# Designing a nanobody against a DUF402 domain-containing protein

The target is a protein containing a DUF402 domain, and the binder is a nanobody, a single antibody domain with three variable loops (CDR1 to CDR3) on a supporting framework.

Target sequence: MSGSTDPSDNSEWRLLRVQAGERLLWLCVVNPELWTYVYIPDSGRFHLNKGVFVDYVWDGELTYVPIDVQEARDLIAARVGALPPAITSDQRRRYLSDEQLDTEVAFTHVERASRERDAKPES

Starting nanobody: QWQLVESGGGLVQAGGSLRLSCTASGFTVSTMLMGWYRQTAGNEREWVAFINVLGGTLYADSVKGRFTISRDNAKNTVYLQMNSLKPEDTAVYYCAAFDPKSRQKSWGQGTPVTVSS

The predicted pose of the binder on its target:
């Protein structure tokens, strides 16, 4: 029996496009425990982001638009979320040292969650 | 009727410690994202710490290394251990619960902490 503790379980894995008004900021993924990861093209991976996490669950100052994996790949190709070139080596190391989530692993979780939602009609 | 009741606040000298408790009724803390916020007079609440359903924790930079959030599922209680307190930590501290499934939020009534210089 797949338990509710399986991280690939259910529709709570989500890919989101993050915006300030109409300005596109980041691609992010949220896991079932609500930890929120932001894609950084410089590493090719998703990185845990405290500020986006708190905004997503509580403050609500940014806009979070659900997207599918194909849209996420388009954002990756466009290098959405690239670190500013002017940051110091220490700042870059700090951004890239946060807990990471492999991009294809994240996409697998999201696609599985999407199939589970589509297979169980909502009432 | 979800309830969160904070306790453990009080007056303490700078450099001291306090342990805040938050006991939940009407729901189980282990199924929620639990956290602590604080609010100074005239300001908006600011987050302090969170603990997720798997026990992962996050801290605001201003408290990291000094504060520890923890959970005791048997007592349905979340704690905030506050060490090396500074006058800037003076605030009303609120327990917070966020249901990841329904996205509903709950606050406690708050427990005041005063850190004297």
């Amino acid at each position: 029996m797949s338990g509710s503790t399986d991280p690939s379980d259910n529709s709570e894995w989500r890919l989101l496009r993050v915006q300030a008004g109409e300005r596109l900021l980041w691609l992010c993924v949220v896991n079932p425990e609500l930890w929120t990861y932001v894609y950084i093209p410089d590493s090719g991976r998703f990185h845990l982001n405290k500020g986006v996490f708190v905004d997503y669950v509580w403050d609500g100052e940014l806009t979070y638009v659900p997207i599918d994996v194909q849209e996420a790949r388009d954002l990756i190709a466009a290098r959405v979320g690239a670190l500013p070139p002017a940051i110091t080596s220490d700042q870059r190391r700090r951004y890239l040292s946060d807990e990471q989530l492999d991009t294809e692993v994240a996409f697998t979780h999201v696609e599985r969650a999407s199939r589970e939602r589509d297979a169980k009609p909502e009432s | 009727q979800w309830q969160l009741v904070e306790s453990g606040g009080g007056l303490v000298q700078a450099g001291g410690s306090l342990r805040l408790s938050c006991t939940a009724s009407g729901f189980t803390v282990s199924t929620m994202l639990m956290g602590w916020y604080r609010q100074t007079a005239g300001n908006e609440r600011e987050w302090v710490a969170f603990i997720n359903v798997l026990g992962g924790t996050l801290y605001a930079d201003s408290v990291k290394g000094r504060f520890t959030i923890s959970r005791d599922n048997a007592k349905n209680t979340v704690y905030l251990q506050m060490n090396s307190l500074k006058p800037e930590d003076t605030a009303v501290y609120y327990c917070a619960a966020f249901d990841p499934k329904s996205r509903q939020k709950s606050w406690g009534q708050g427990t005041p902490v005063t850190v004297s210089s």

The site on the target centres on a helical stretch that includes Lys50, Phe53, Val54, Val57 and Trp58, with Glu33, Leu34 and Trp35 on a nearby loop and strand. Numbering runs sequentially along each chain and follows no antibody scheme.

All structures and binding effects here are computed, not measured. Each step modifies the working design, the best one so far, and its substitutions are kept only where stated.

## The CDR2 side of the interface

Step 1. What do L54Y and Y59V do in CDR2?

Prediction: The pair scores about level with the working design. The binder's Tyr54 rests against target Glu33 as leucine did, and Val59 keeps the hydrogen bond to target Lys50. That bond uses the binder's backbone, which may explain why the side chain can change.

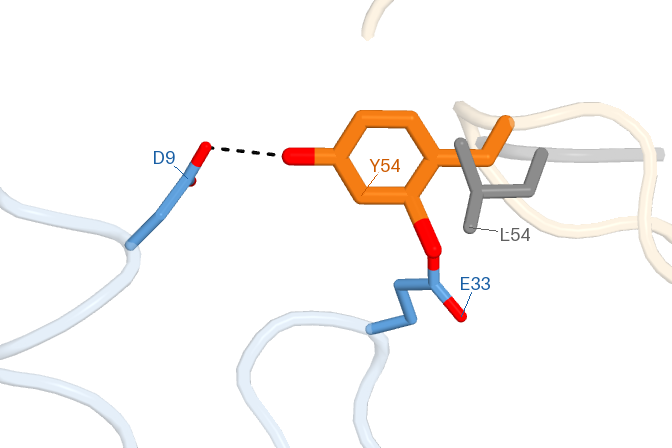
L54Y with target Asp9 and Glu33, showing the old side chain in gray, the new one in orange and target residues in blue. Only one of the repeated predictions is pictured each time, with dashes for its possible hydrogen bonds; only those that persist from model to model count as bonds in the text.

Step 2. How does the design respond to F50R in CDR2 with R103E in CDR3?

Prediction: A large loss is expected, and the binder can no longer be placed reliably. Its Phe50 lay against target Phe53, while Arg103 hydrogen-bonded to the backbone of target Tyr56. Burying a charge or losing that bond could each be costly.

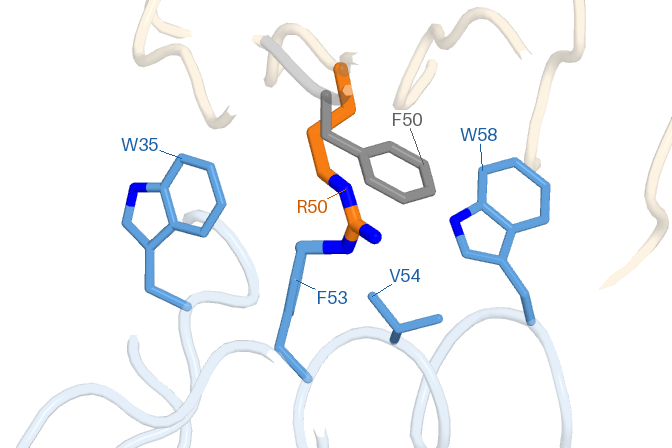
F50R with target Trp35, Phe53, Val54 and Trp58.

## Where CDR1 and CDR3 meet the target

Step 3. What follows from L33I in CDR1 together with R103Y?

Prediction: This pair scores below the working design. The binder's Leu33 touched target Leu34, Trp35, Phe53 and Val57, and Arg103 supplied its hydrogen bond. The new arrangement is too uncertain to show which change matters.

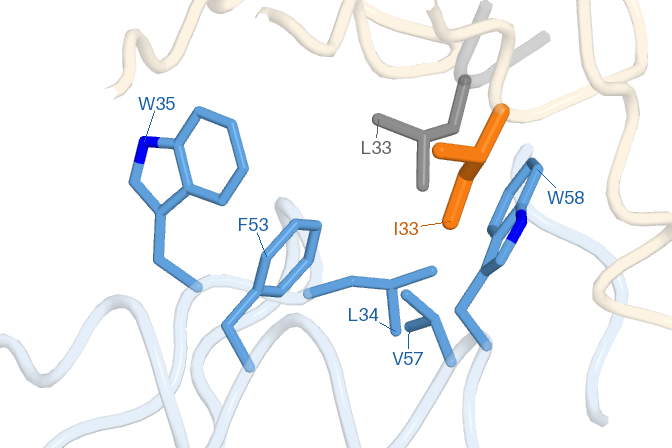
L33I with target Leu34, Trp35, Phe53, Val57 and Trp58.

Step 4. What about L33W, paired with P100A in CDR3?

Prediction: The pair is expected to reduce affinity. The binder's Leu33 and Pro100 both met target Leu34, and their replacements yield no dependable complex. Tryptophan may be too bulky, or alanine may loosen a loop that proline stiffened.

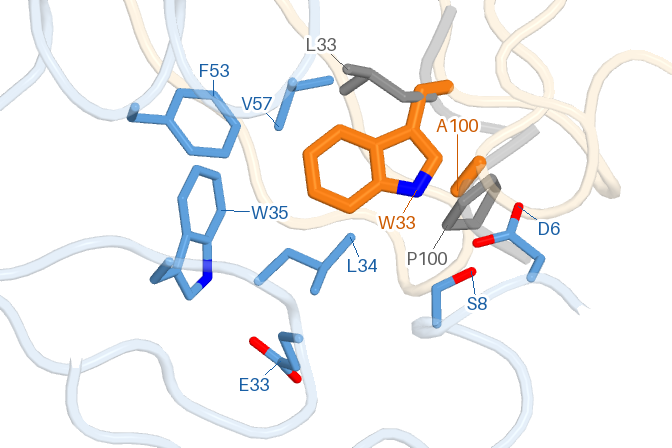
L33W and P100A with target residues including Leu34, Trp35, Phe53 and Val57.

Step 5. How do A96V and S102T fare in CDR3?

Prediction: They bring a predicted gain, and both join the working design. The binder's Val96 meets target Trp58 as alanine did, and its extra methyl groups plausibly fill more space beside the ring. Neither serine nor threonine at binder position 102 holds a lasting contact, though a contribution cannot be excluded. Elsewhere, binder Tyr37 gains a hydrogen bond to target Asp59, and Phe50 reaches target Val54.

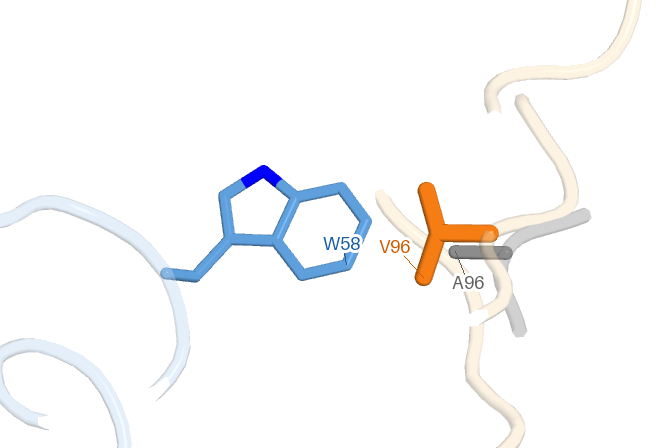
A96V beside target Trp58.

## Around target Trp35 and Phe53

Step 6. What happens with L54N and L58F in CDR2?

Prediction: Together they are expected to hurt. The binder's Asn54 adds a hydrogen bond to target Glu33, while Phe58 keeps leucine's contacts with target Trp35, Lys50 and Phe53 and adds Leu48. Binder Leu33 loses target Leu34, but the contacts offer no clear explanation overall.

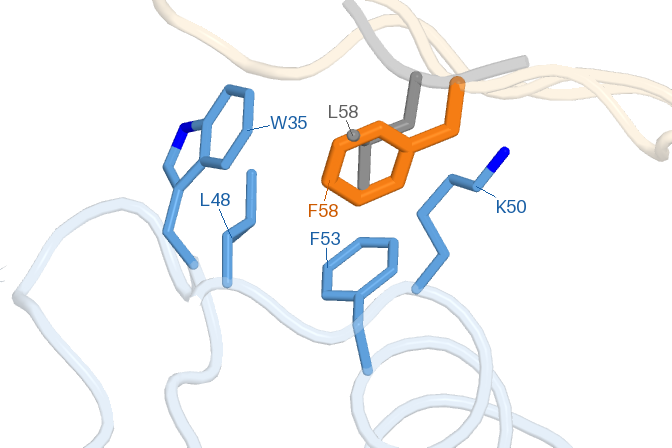
L58F with target Trp35, Leu48, Lys50 and Phe53.

Step 7. What does F50Q do on its own?

Prediction: It is expected to reduce affinity. The binder's Phe50 lay against target Phe53 and Val54; glutamine keeps the first, loses the second and hydrogen-bonds to target Trp58. Binder Asn52 and Trp107 also lose their contacts with target Trp35 and Trp58, respectively. A polar bond seems poor compensation for a nonpolar ring here.

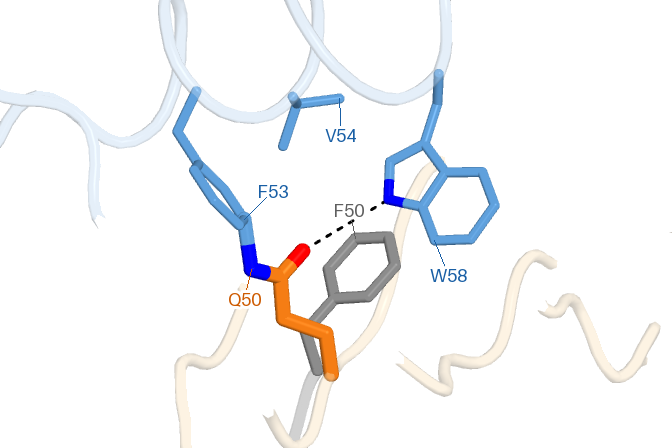
F50Q with target Phe53, Val54 and Trp58.

Step 8. What comes of combining L33E in CDR1 with Y59W in CDR2?

Prediction: The variant scores far below the working design, with no trustworthy bound arrangement. Glutamate would put a charge among the hydrophobic target residues that surrounded binder Leu33, a likely penalty. Tryptophan might also disturb the backbone bond from binder position 59 to target Lys50.

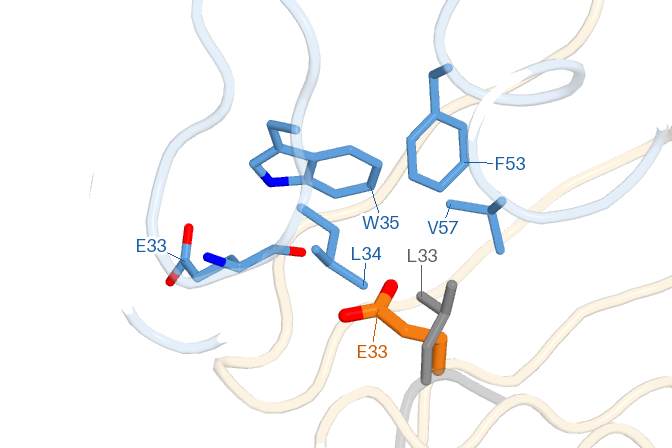
L33E with target Glu33, Leu34, Trp35, Phe53 and Val57.

Step 9. How does N52M affect CDR2?

Prediction: It is expected to enhance affinity and is carried forward. The binder's Asn52 touched target Glu33 and Trp35; methionine retains both and extends to Leu34 and Phe53, although binder Leu33 loses target Leu34. A longer, flexible, nonpolar side chain probably suits this largely hydrophobic patch better than a short amide.

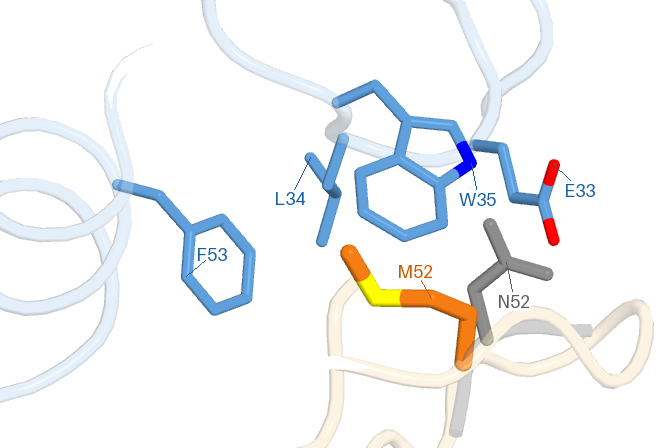
N52M with target Glu33, Leu34, Trp35 and Phe53.

## The target helix and the rim of the site

Step 10. What is the effect of L54T in CDR2 with F98H in CDR3?

Prediction: The pair is predicted to be very harmful. The binder's Thr54 adds a hydrogen bond to target Glu33. His98 stays against target Val57 and Trp58 and bonds to the Val57 backbone, but lacks phenylalanine's contact with Leu34. The more polar ring may cover this surface poorly, though threonine could share the blame.

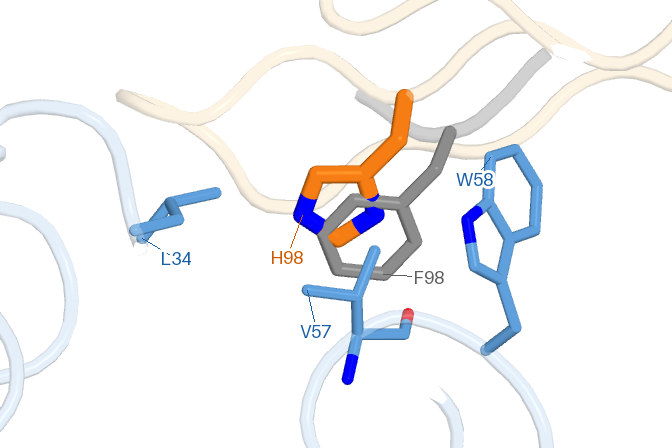
F98H with target Leu34, Val57 and Trp58.

Step 11. Where does K101S in CDR3 leave the design?

Prediction: It is predicted to be harmless, but offers no clear gain and is not kept. The binder's Lys101 only grazes target Ser8 and Asn10, and serine just brushes Ser8. Such a peripheral position probably has little to lose.

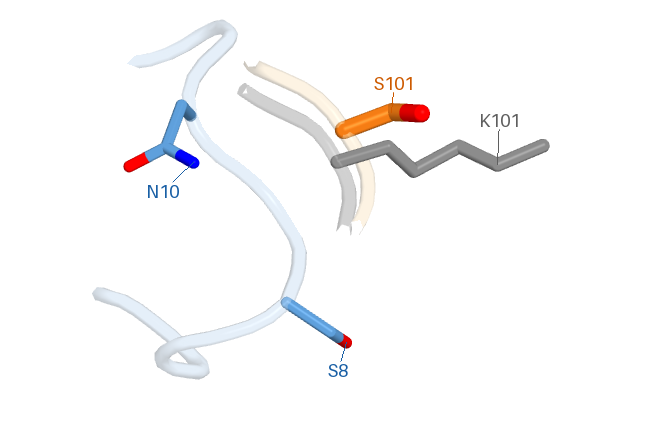
K101S with target Ser8 and Asn10.

Step 12. What do T28P and L33I do together in CDR1?

Prediction: They score above the working design, and both are adopted. Binder position 28 has no persistent target contact before or after, while Ile33 trades leucine's contacts with target Phe53 and Val57 for Leu34. That exchange does not obviously explain the gain; proline may help by restraining the loop. L33I was also in the losing pair of step 3, so its partner substitution or the surrounding design appears to matter.

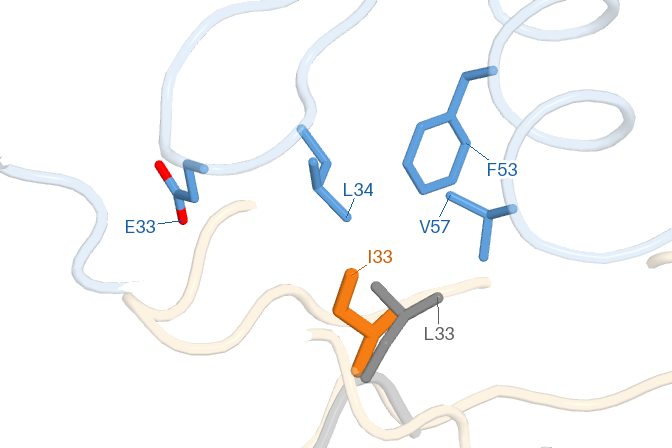
L33I with target Glu33, Leu34, Phe53 and Val57.

## Across the hydrophobic centre

Step 13. What does adding a hydroxyl through F50Y do?

Prediction: The result is a large predicted loss. The binder's Tyr50 touches target Phe53 and Val54 just as phenylalanine did, so the contacts leave this unexplained. One possibility is that the hydroxyl is buried without a hydrogen-bond partner.

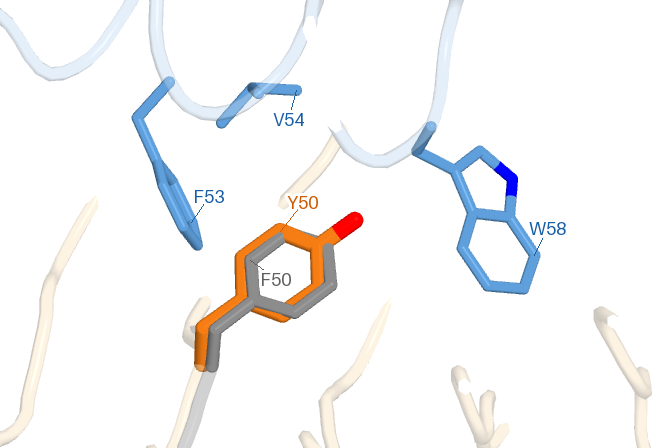
F50Y with target Phe53, Val54 and Trp58.

Step 14. How does I33W alone fare in CDR1?

Prediction: It is expected to reduce affinity sharply. The binder's Ile33 sat against target Leu34, whereas the tryptophan variant has no convincing placement on the target. Crowding by the large ring would fit both this result and step 4.

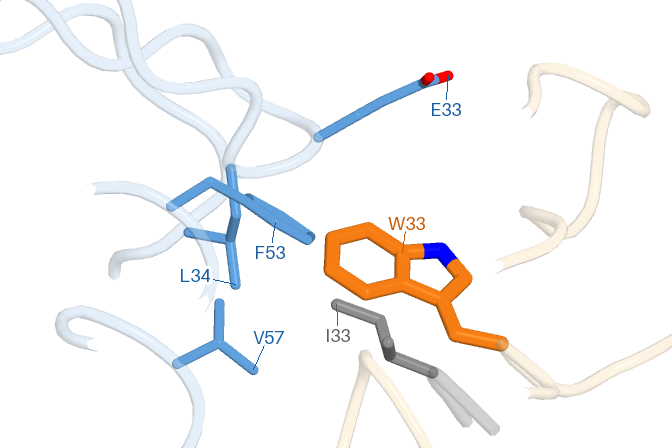
I33W with target Glu33, Leu34, Phe53 and Val57.

Step 15. What happens when CDR2 takes L58Y?

Prediction: The variant scores far below the working design. The binder's Tyr58 retains target Trp35, Lys50 and Phe53 and adds Leu48, but framework Trp107 loses target Trp58. An aromatic ring here may shift how the nanobody sits, which would also fit the loss in step 6.

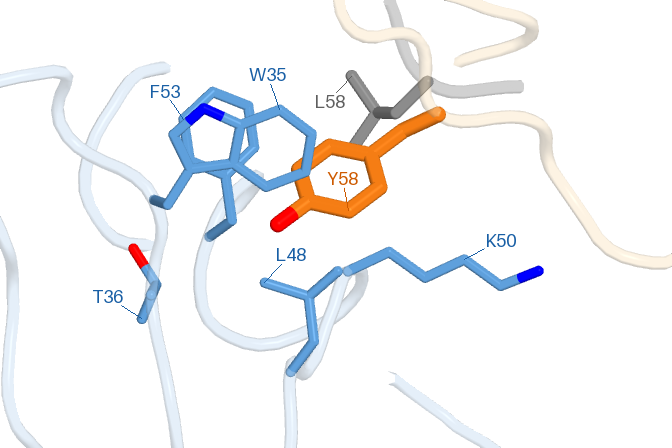
L58Y with target Trp35, Thr36, Leu48, Lys50 and Phe53.

Step 16. What if two rings become branched side chains, through F50V and F98I?

Prediction: This is expected to hurt badly. The binder's Val50 keeps target Phe53 but exchanges Val54 for Trp58, and Ile98 still meets target Val57 and Trp58. The smaller side chains may fill the space less completely despite being hydrophobic, though their effects cannot be separated.

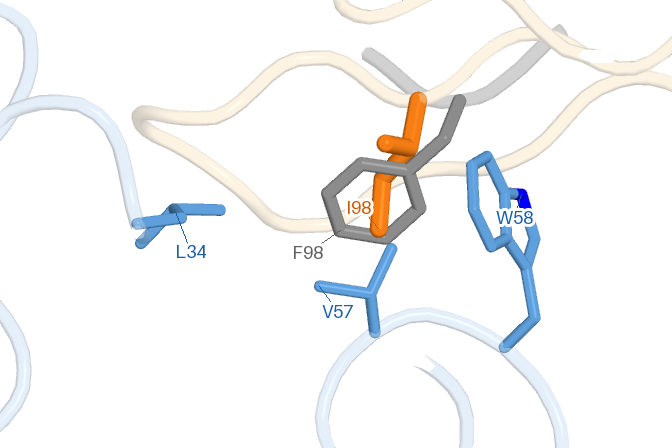
F98I with target Leu34, Val57 and Trp58.

Step 17. How do F98K and P100A play out in CDR3?

Prediction: A large loss is predicted. The binder's Lys98 remains against target Val57 and Trp58, adding a bond to the Val57 backbone, and Ala100 settles onto target Leu34, which proline only skimmed. However, binder Ile33 loses target Leu34, Phe50 loses target Phe53, and Arg103 loses its bond to target Tyr56. A charge on this nonpolar surface, a looser loop, or both may unsettle the wider interface.

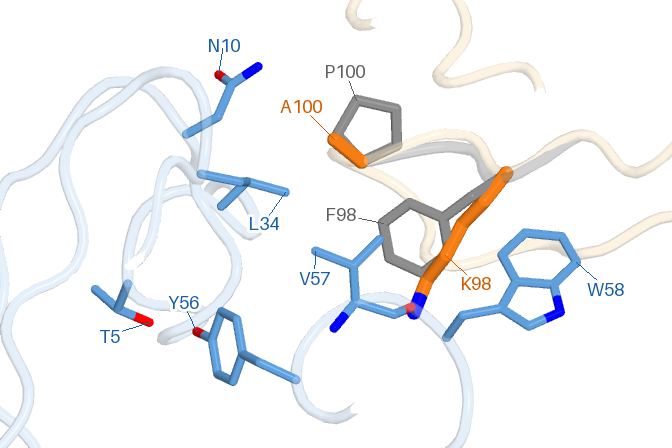
F98K and P100A with target residues including Leu34, Tyr56, Val57 and Trp58.

Step 18. What results from M52K and L58M in CDR2?

Prediction: The pair is predicted to be strongly harmful. The binder's Lys52 keeps target Trp35 and Phe53 but loses Glu33, despite their opposite charges. Met58 gives up leucine's contact with target Trp35, and binder Ile33 parts from target Leu34. Poorer coverage of the target strand is a plausible cause.

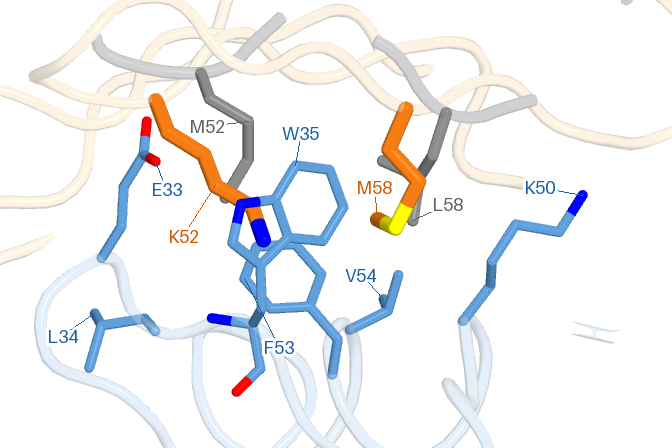
M52K and L58M with target Glu33, Leu34, Trp35, Lys50, Phe53 and Val54.

## The whole interface

The best design is the one from step 12, carrying T28P, L33I, N52M, A96V and S102T. It scores far above the starting nanobody, and its interface is predicted with moderate confidence.

Final nanobody: QWQLVESGGGLVQAGGSLRLSCTASGFPVSTMIMGWYRQTAGNEREWVAFIMVLGGTLYADSVKGRFTISRDNAKNTVYLQMNSLKPEDTAVYYCVAFDPKTRQKSWGQGTPVTVSS

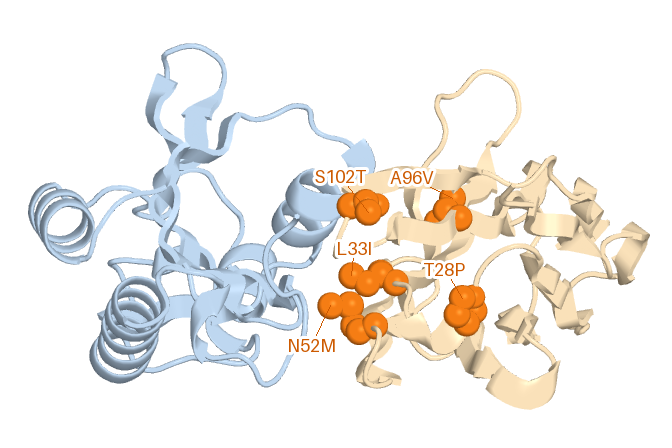
The final complex, with the target pale blue, the binder pale orange and side chains that differ from the start as orange spheres.

The predictions favor a closely fitted, nonpolar binding face. In CDR2, that means Phe50 against target Phe53 and Val54, with flexible Met52 and aliphatic Leu58 against target Trp35 and Phe53. CDR1 does best with a medium-sized aliphatic residue, Ile33, accompanied by Pro28. Target Trp58 is surrounded by the binder's Val96 (introduced with Thr102), aromatic Phe98 and framework Tyr37 and Trp107.

Polar contacts border this centre in the model. Binder Asp61 forms salt bridges with target Lys50 and Arg94, binder Tyr37 bonds to target Asp59, and binder Arg103 and Lys105 bond to the target backbone, though none was changed alone. Binder positions 54, 59 and 101 appear to allow some variation.

On the binder, the predictions argue against tryptophan at 33, aromatic rings at 58, and replacing phenylalanine at 50, even with tyrosine. Paired substitutions also suggest keeping Phe98 and avoiding charge at 33, 50, 52 and 98. Across the centre of this site, they favor well-fitted hydrophobic side chains over extra hydrogen bonds.